The target was a DUF1871 domain-containing protein from Bacillaceae, possibly a single domain of the full protein. Its site was a mostly helical surface where hydrophobic side chains lay among acidic ones, and the binder was a nanobody of 116 residues.

Target sequence: MEGSSSVSMQRKKEIVNKIINDWDPMGLIAMGAREDRYIVEIEQIVDGLYQTDTVDEFAARIKLCLDYSFSTDFSSITCLQVAVLIWEEVNE

Starting nanobody: QLQLVESGGGLVQAGGSLRLSCTASGSAYAMGWFRQGPGKEREFVAVIFWSTGRAYYVDSVKGRFTISRDNAKNTLYLQMNSLKSEDTAVYYCAALRRGQVFFQYWGKGTRVTVSS

Predicted complex (target, then binder):
């Protein structure tokens, strides 16, 4: 149970949304897409926070999500860096 | 603007220990270590978030490496124990400021060679 130390689902969505949009993994926002362009991926990544026990599992989940969504092969080390940042901010 | 200077690299026998240091010229949200071995891409090793002291490690170094910081000296450390030949690399200190997603500040690196 994650009693009083847990952040809310809404707060986790805000954290992931900010980090993913700042990352802008496909450059879509820089090219003019709206700030909700990654919302499907963001929701899947938020679900990953609840479905993984370690930051390494979470990083793999992020990579799987983005590789599938964009038919590409994102760097494992890039996804790990993003995962670590999300994981830390969720637990601050 | 943020400058990072590593030290402590050298030659060490397998099974041995080595401690790296990195002095920062200013504050950071997180600081960490990356390494680049011969013919390999640069890889993440460890990170510590400065205010919380929480640390994260790549699986290959868990239980062998310890990242730590000294707030008063603005200095990052990496204690490397039970060294293996695959730990041979140039080790880079890196820093992340709040609001950044990726590490933007890098030292010049310090070479670690682990002999068998």
């Amino acid at each position: 149970m994650e009693g009083s130390s847990s952040v809310s689902m809404q707060r986790k969505k805000e954290i992931v949304n900010k980090i993913i949009n700042d990352w802008d993994p496909m450059g879509l926002i820089a090219m003019g897409a709206r700030e909700d362009r990654y919302i499907v991926e963001i929701e899947q990544i938020v679900d990953g926070l609840y479905q993984t026990d370690t930051v390494d599992e979470f990083a793999a989940r992020i990579k799987l999500c983005l590789d599938y969504s964009f038919s590409t092969d994102f760097s494992s080390i890039t996804c790990l860096q993003v995962a670590v940042l999300i994981w830390e901010e969720v637990n601050e | 603007q943020l400058q990072l200077v590593e030290s402590g690299g050298g030659l060490v026998q397998a099974g041995g220990s080595l401690r790296l240091s990195c002095t920062a010229s200013g504050s950071a949200y997180a600081m960490g270590w990356f390494r680049q071995g011969p013919g390999k891409e640069r890889e993440f090793v460890a990170v510590i978030f400065w205010s919380t002291g929480r640390a994260y490690y790549v699986d290959s170094v868990k239980g062998r490496f310890t990242i730590s910081r000294d707030n008063a000296k603005n200095t990052l450390y990496l204690q490397m124990n039970s060294l293996k030949s695959e730990d041979t690399a140039v080790y880079y200190c890196a820093a992340l400021r709040r609001g950044q997603v990726f590490f933007q500040y890098w030292g010049k690196g310090t070479r670690v060679t682990v002999s068998s």

All structures and rankings were computed predictions of binding, not measurements. Numbering runs sequentially along each chain, without an antibody scheme.

In the starting model, binder Phe34, Phe44, Phe49 and Tyr56 lay along the target helix spanning Ile77 to Glu88, while binder Val101 and Phe102 reached across to target Ile19, Asp22 and Trp23. Each variant carried one swap and was compared with the parent sequence, the best design up to that point.

Tyr56→Phe in the binder ranked lower than the starting design. The ring still rested against target Val84 and Trp87 and picked up Val55, but its packing and hydrogen bond with Glu88 were gone. The hydroxyl was probably worth more than the added hydrophobic contact.

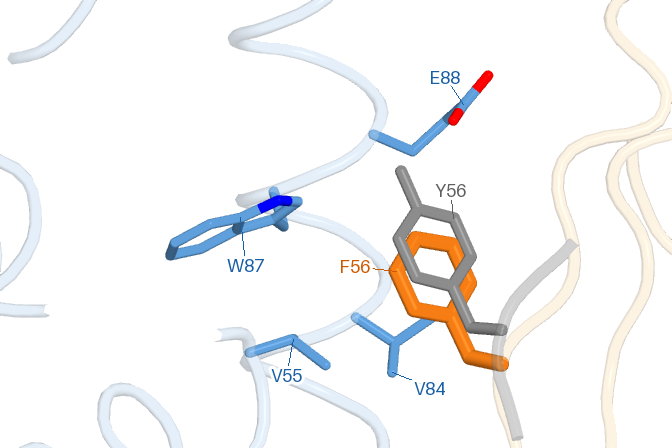
Tyr56→Phe, with the old side chain in gray, the new one in orange, and target Val55, Val84, Trp87 and Glu88 in blue. Only one of the repeated predictions is pictured each time, with dashes for its possible hydrogen bonds; only those that persist from model to model count as bonds in the text.

Val101→Thr ranked higher and became the parent sequence. Threonine, branched like valine, kept the packing against target Ile19, Asp22 and Leu85 and added hydrogen bonds to Lys18 and Asp22. The backbone of binder Gly99 also bonded to target Lys18, and binder Phe102 met target Asp22. Adding polar contacts while preserving shape may explain the gain.

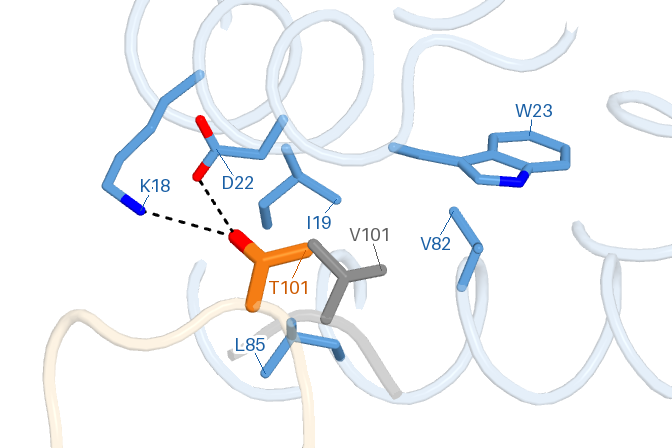
Val101→Thr among target Lys18, Ile19, Asp22, Trp23, Val82 and Leu85.

With Thr101→Pro, the design ranked far lower. Proline touched only target Asp22, giving up the hydrogen bonds and the packing against Ile19 and Leu85. Binder Phe49, Gly99 and Phe102 also lost contacts, suggesting that proline's constrained backbone disturbed the surrounding fit.

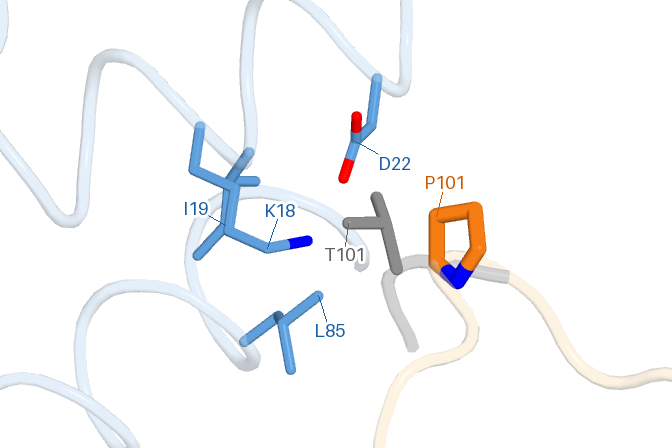
Thr101→Pro beside target Lys18, Ile19, Asp22 and Leu85.

The Phe49→Arg variant ranked far below its parent. Phenylalanine had covered target Val84, Leu85 and Glu88, whereas the variant could not be placed reliably. Although a glutamate was nearby, a flexible charged chain was probably a poor cover for valine and leucine.

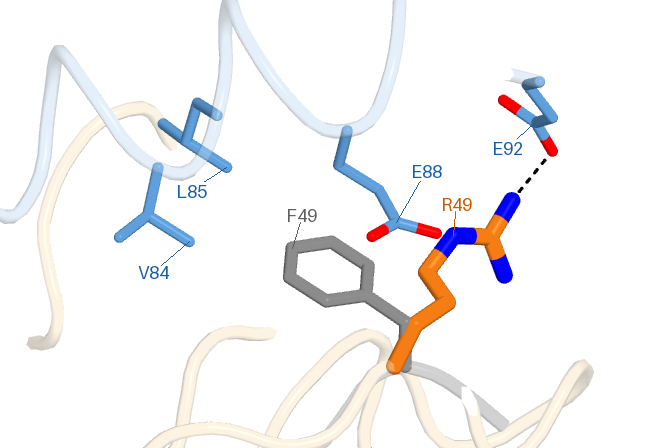
Phe49→Arg with target Val84, Leu85, Glu88 and Glu92.

Swapping Phe102→Pro sent the ranking far lower. The parent's ring lay against target Asp22 and Trp23, and no dependable pose emerged with proline. Either the missing aromatic surface or a stiffened loop could have been responsible.

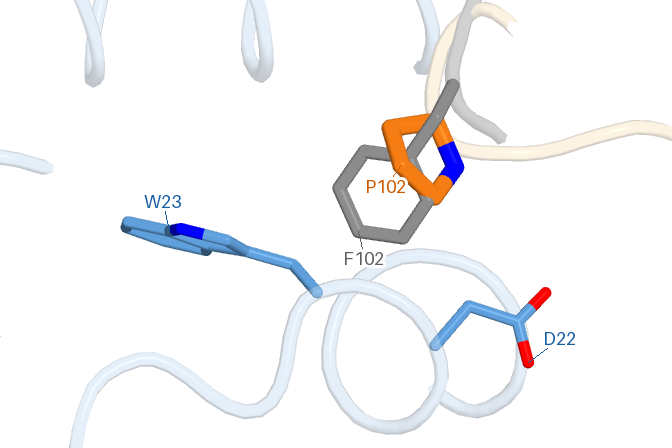
Phe102→Pro next to target Asp22 and Trp23.

Tyr56→Gly ranked much lower. In this parent, tyrosine touched target Val55 and Val84 and hydrogen-bonded to Glu88. Glycine had neither ring nor hydroxyl to offer, a plausible reason why the variant's position on the target was uncertain.

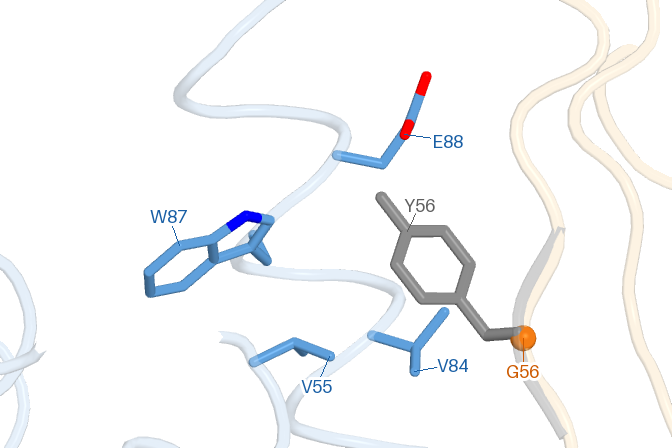
Tyr56→Gly, laid onto the parent's pose, with target Val55, Val84, Trp87 and Glu88.

The swap Thr101→Asn ranked far lower. Threonine's hydrogen bonds and packing around target Asp22 gave way to a model too uncertain to interpret. Asparagine can also form hydrogen bonds, so polarity alone seemed insufficient, and threonine's methyl group and branching near the backbone probably mattered.

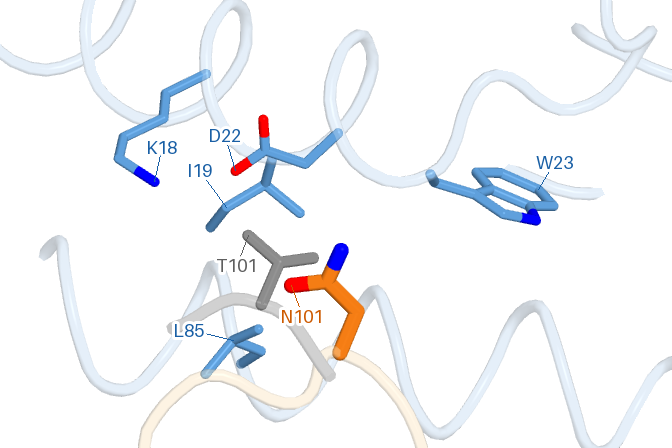
Thr101→Asn near target Lys18, Ile19, Asp22, Trp23 and Leu85.

A much lower ranking followed Phe103→Asp. The phenylalanine had only grazed target Gln81, yet the variant had no trustworthy pose. So light a contact did not explain the drop; the ring may have supported the binder's own loop, or the acidic target may have disfavored another negative charge.

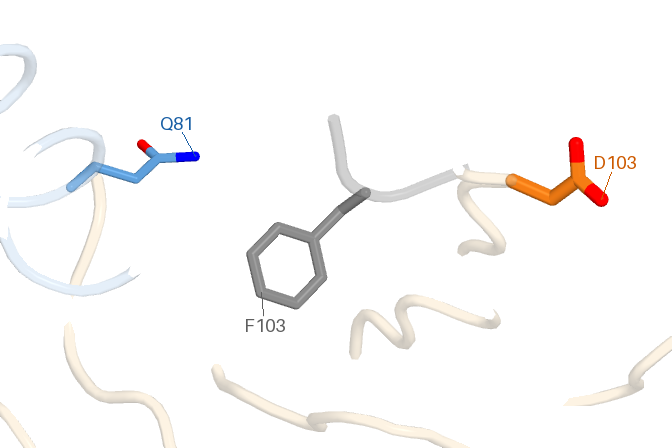
Phe103→Asp, superimposed on the parent's pose, beside target Gln81.

Tyr29→Thr ranked far lower than the parent sequence. The tyrosine's hydrogen bond to target Glu92 disappeared, and threonine found no lasting contact, presumably because its hydroxyl could not reach as far. Binder Gly99, Thr101 and Phe102 lost contacts with target Lys18, Leu85 and Asp22, respectively.

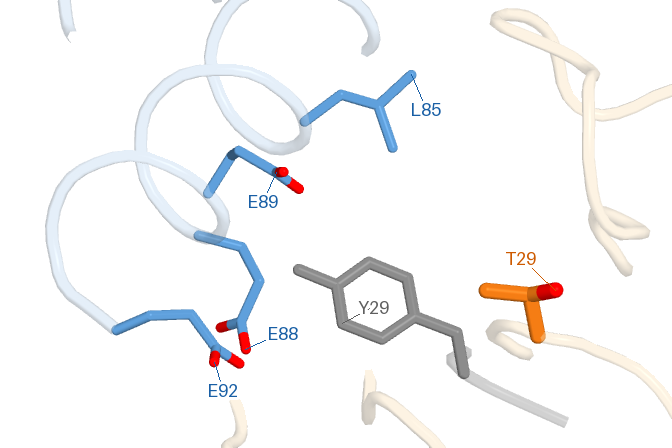
Tyr29→Thr with target Leu85, Glu88, Glu89 and Glu92.

At the same position, Tyr29→Gly ranked far lower too. Glycine made no stable contact in place of the bond to target Glu92, and binder Thr101 again came away from target Leu85. This supported the idea that position 29 needed reach.

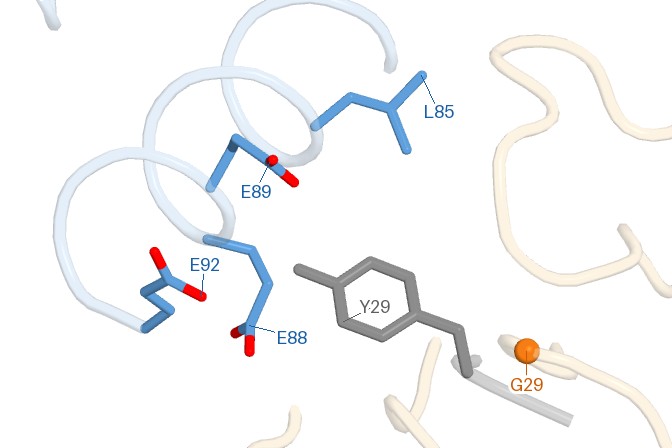
Tyr29→Gly near target Leu85, Glu88, Glu89 and Glu92.

The Phe103→Ile variant ranked lower. The faint touch on target Gln81 was lost, while binder Arg54 gained a hydrogen bond to the backbone of target Asn91. These contacts again left the result unexplained, though a drop with an uncharged replacement hinted that the ring's shape mattered.

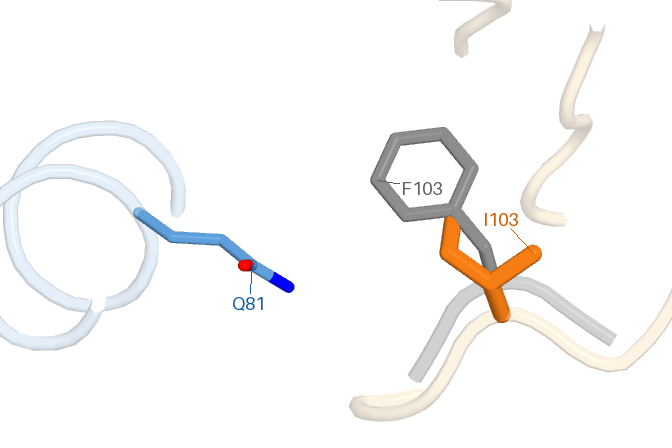
Phe103→Ile alongside target Gln81.

Thr101→Ile ranked higher and was carried forward as the parent sequence. Isoleucine gave up the hydrogen bonds to target Lys18 and Asp22, kept the packing against Ile19, Asp22 and Leu85, and extended it to Trp23. Filling this largely hydrophobic spot with a larger branched side chain apparently outweighed bonding to its charged neighbors.

Contacts shifted elsewhere as well. Binder Tyr29 gained a hydrogen bond to target Glu89, and binder Phe34 and Arg42 settled against target Ile77. Binder Tyr56 left target Val55, binder Lys62 lost its salt bridge to target Asp56, and binder Gly99 released target Lys18.

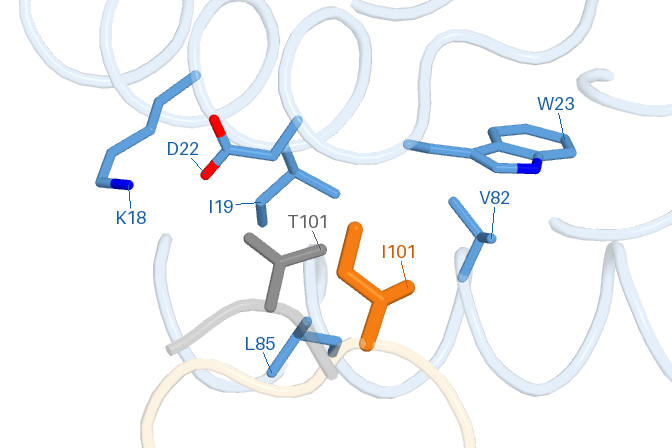
Thr101→Ile among target Lys18, Ile19, Asp22, Trp23, Val82 and Leu85.

Against the new parent, Tyr56→Arg ranked far lower. Tyrosine had lain against target Trp87 and Glu88 and hydrogen-bonded to the latter, but arginine merely brushed them and formed no salt bridge. Binder Phe49 also lost target Leu85. Complementary charge seemed no substitute for a ring holding a hydroxyl in place.

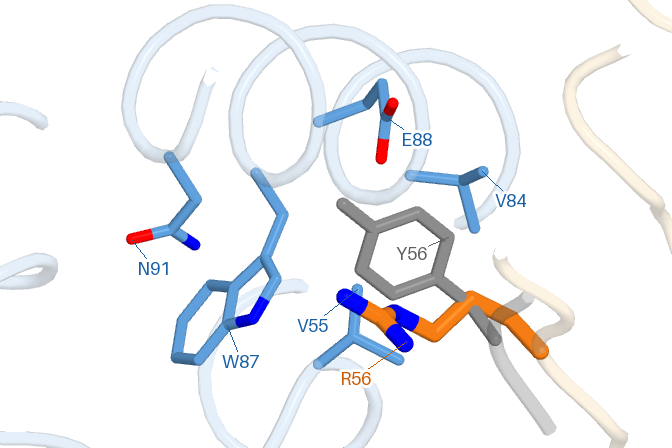
Tyr56→Arg with target Val55, Val84, Trp87, Glu88 and Asn91.

The design ranked much lower with Phe102→Glu. A ring nestled among target Trp23, Thr78, Gln81 and Val82 was traded for a hydrogen bond to Thr78. Binder Ile101 lost target Ile19 and Asp22, and binder Phe34 lost target Gln81. A carboxylate was probably ill suited to this partly hydrophobic recess.

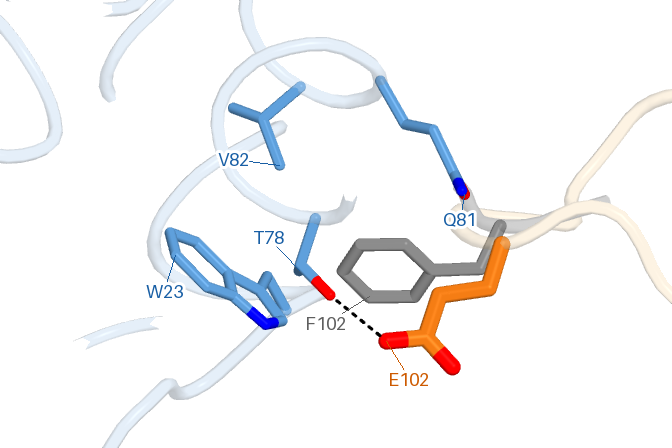
Phe102→Glu beside target Trp23, Thr78, Gln81 and Val82.

Ile101→Met ranked below the parent. Methionine touched the same target residues, Ile19, Asp22, Trp23 and Leu85, so contacts alone did not account for the difference. Its flexible, unbranched chain may have fitted less snugly than isoleucine.

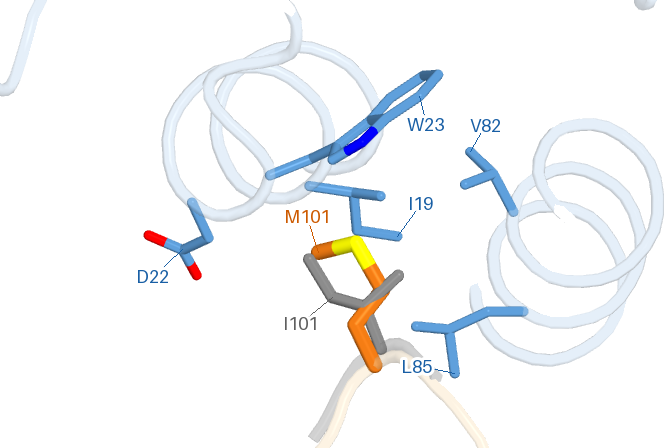
Ile101→Met among target Ile19, Asp22, Trp23, Val82 and Leu85.

Tyr29→Arg ranked about level with the parent and was not kept. A salt bridge to target Glu89 replaced the hydrogen bond to that residue, while binder Arg54 stopped packing against target Glu88. Arginine, also long and able to donate hydrogen bonds, appeared to do much the same job as tyrosine.

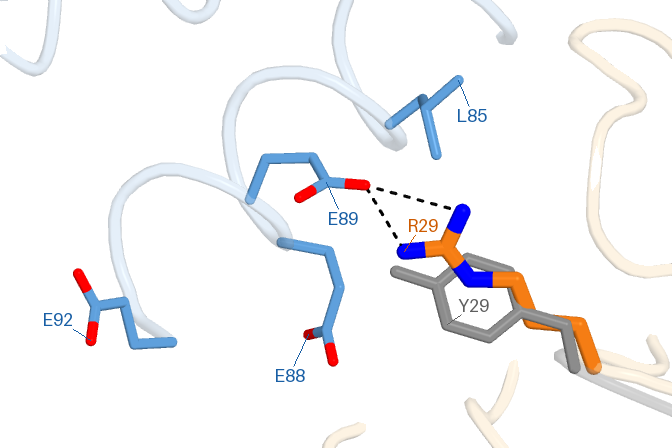
Tyr29→Arg beside target Leu85, Glu88, Glu89 and Glu92.

The Val47→Ser swap ranked far lower. Valine had sat against target Val84, which serine hardly reached. Binder Phe44 also lost that target residue and binder Asp59 lost its bond and packing with target Thr54, although binder Tyr56 regained target Val55. A small polar residue probably left a gap in the hydrophobic cluster.

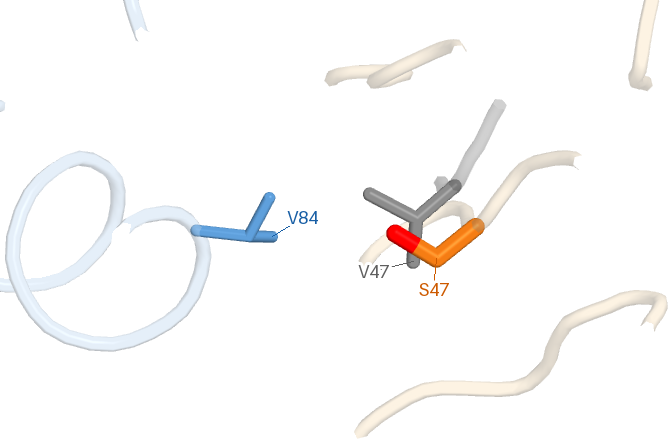
Val47→Ser next to target Val84.

Tyr29→Phe ranked lower. Without the hydroxyl, the hydrogen bond to target Glu89 vanished and the ring only skimmed Leu85 and Glu89. Binder Asp59 also parted from target Thr54. Position 29 thus seemed to need a polar tip as well as length.

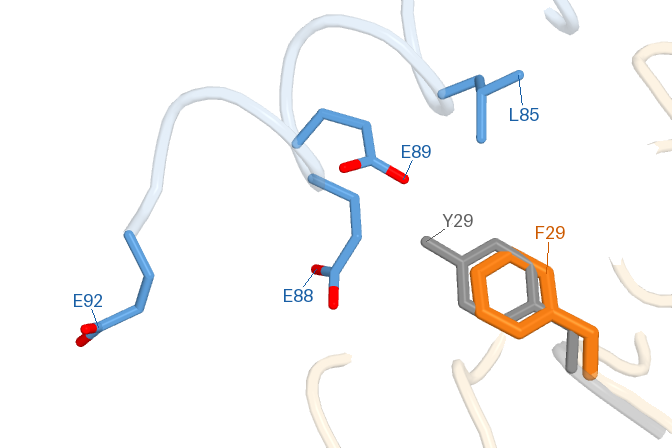
Tyr29→Phe with target Leu85, Glu88, Glu89 and Glu92.

The best design overall differed from the start only by Val101→Ile, reached by way of threonine. It ranked far higher than the starting nanobody, and its interface was predicted with confidence.

Final nanobody: QLQLVESGGGLVQAGGSLRLSCTASGSAYAMGWFRQGPGKEREFVAVIFWSTGRAYYVDSVKGRFTISRDNAKNTLYLQMNSLKSEDTAVYYCAALRRGQIFFQYWGKGTRVTVSS

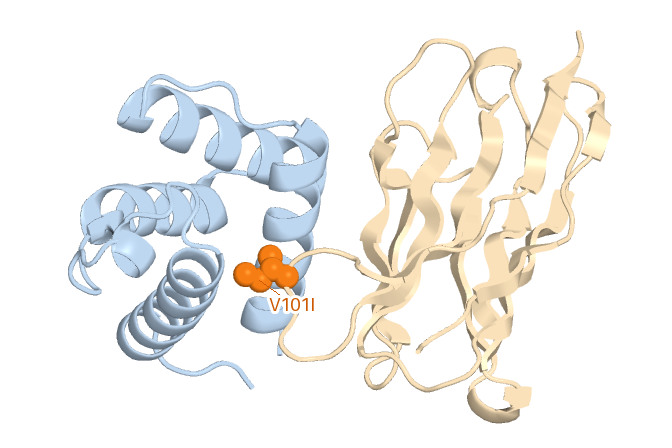
The final complex, with the target in pale blue, the binder in pale orange and binder Ile101 as orange spheres.

The predictions favored a binder with a hydrophobic center and long polar side chains reaching the target's glutamates. At binder position 101, facing target Ile19, Asp22, Trp23 and Leu85, they preferred branching near the backbone, with isoleucine ahead of threonine and threonine ahead of valine. They favored keeping binder Phe102 against target Trp23 and Val82, binder Val47 and Phe49 over target Val84, and binder Phe103, which in the final model packed against target Gln81 and bonded to it through the backbone. Binder position 56 did best with both ring and hydroxyl for target Trp87 and Glu88, while binder position 29 accepted tyrosine or arginine for target Glu89.

The swaps to avoid, by these predictions, were proline at binder positions 101 and 102, asparagine or methionine at 101, isoleucine at 103, serine at 47, and short side chains or phenylalanine at 29 and 56. Charged replacements for the rings at 49, 56, 102 and 103 all ranked far lower, even where the charge complemented the acidic target.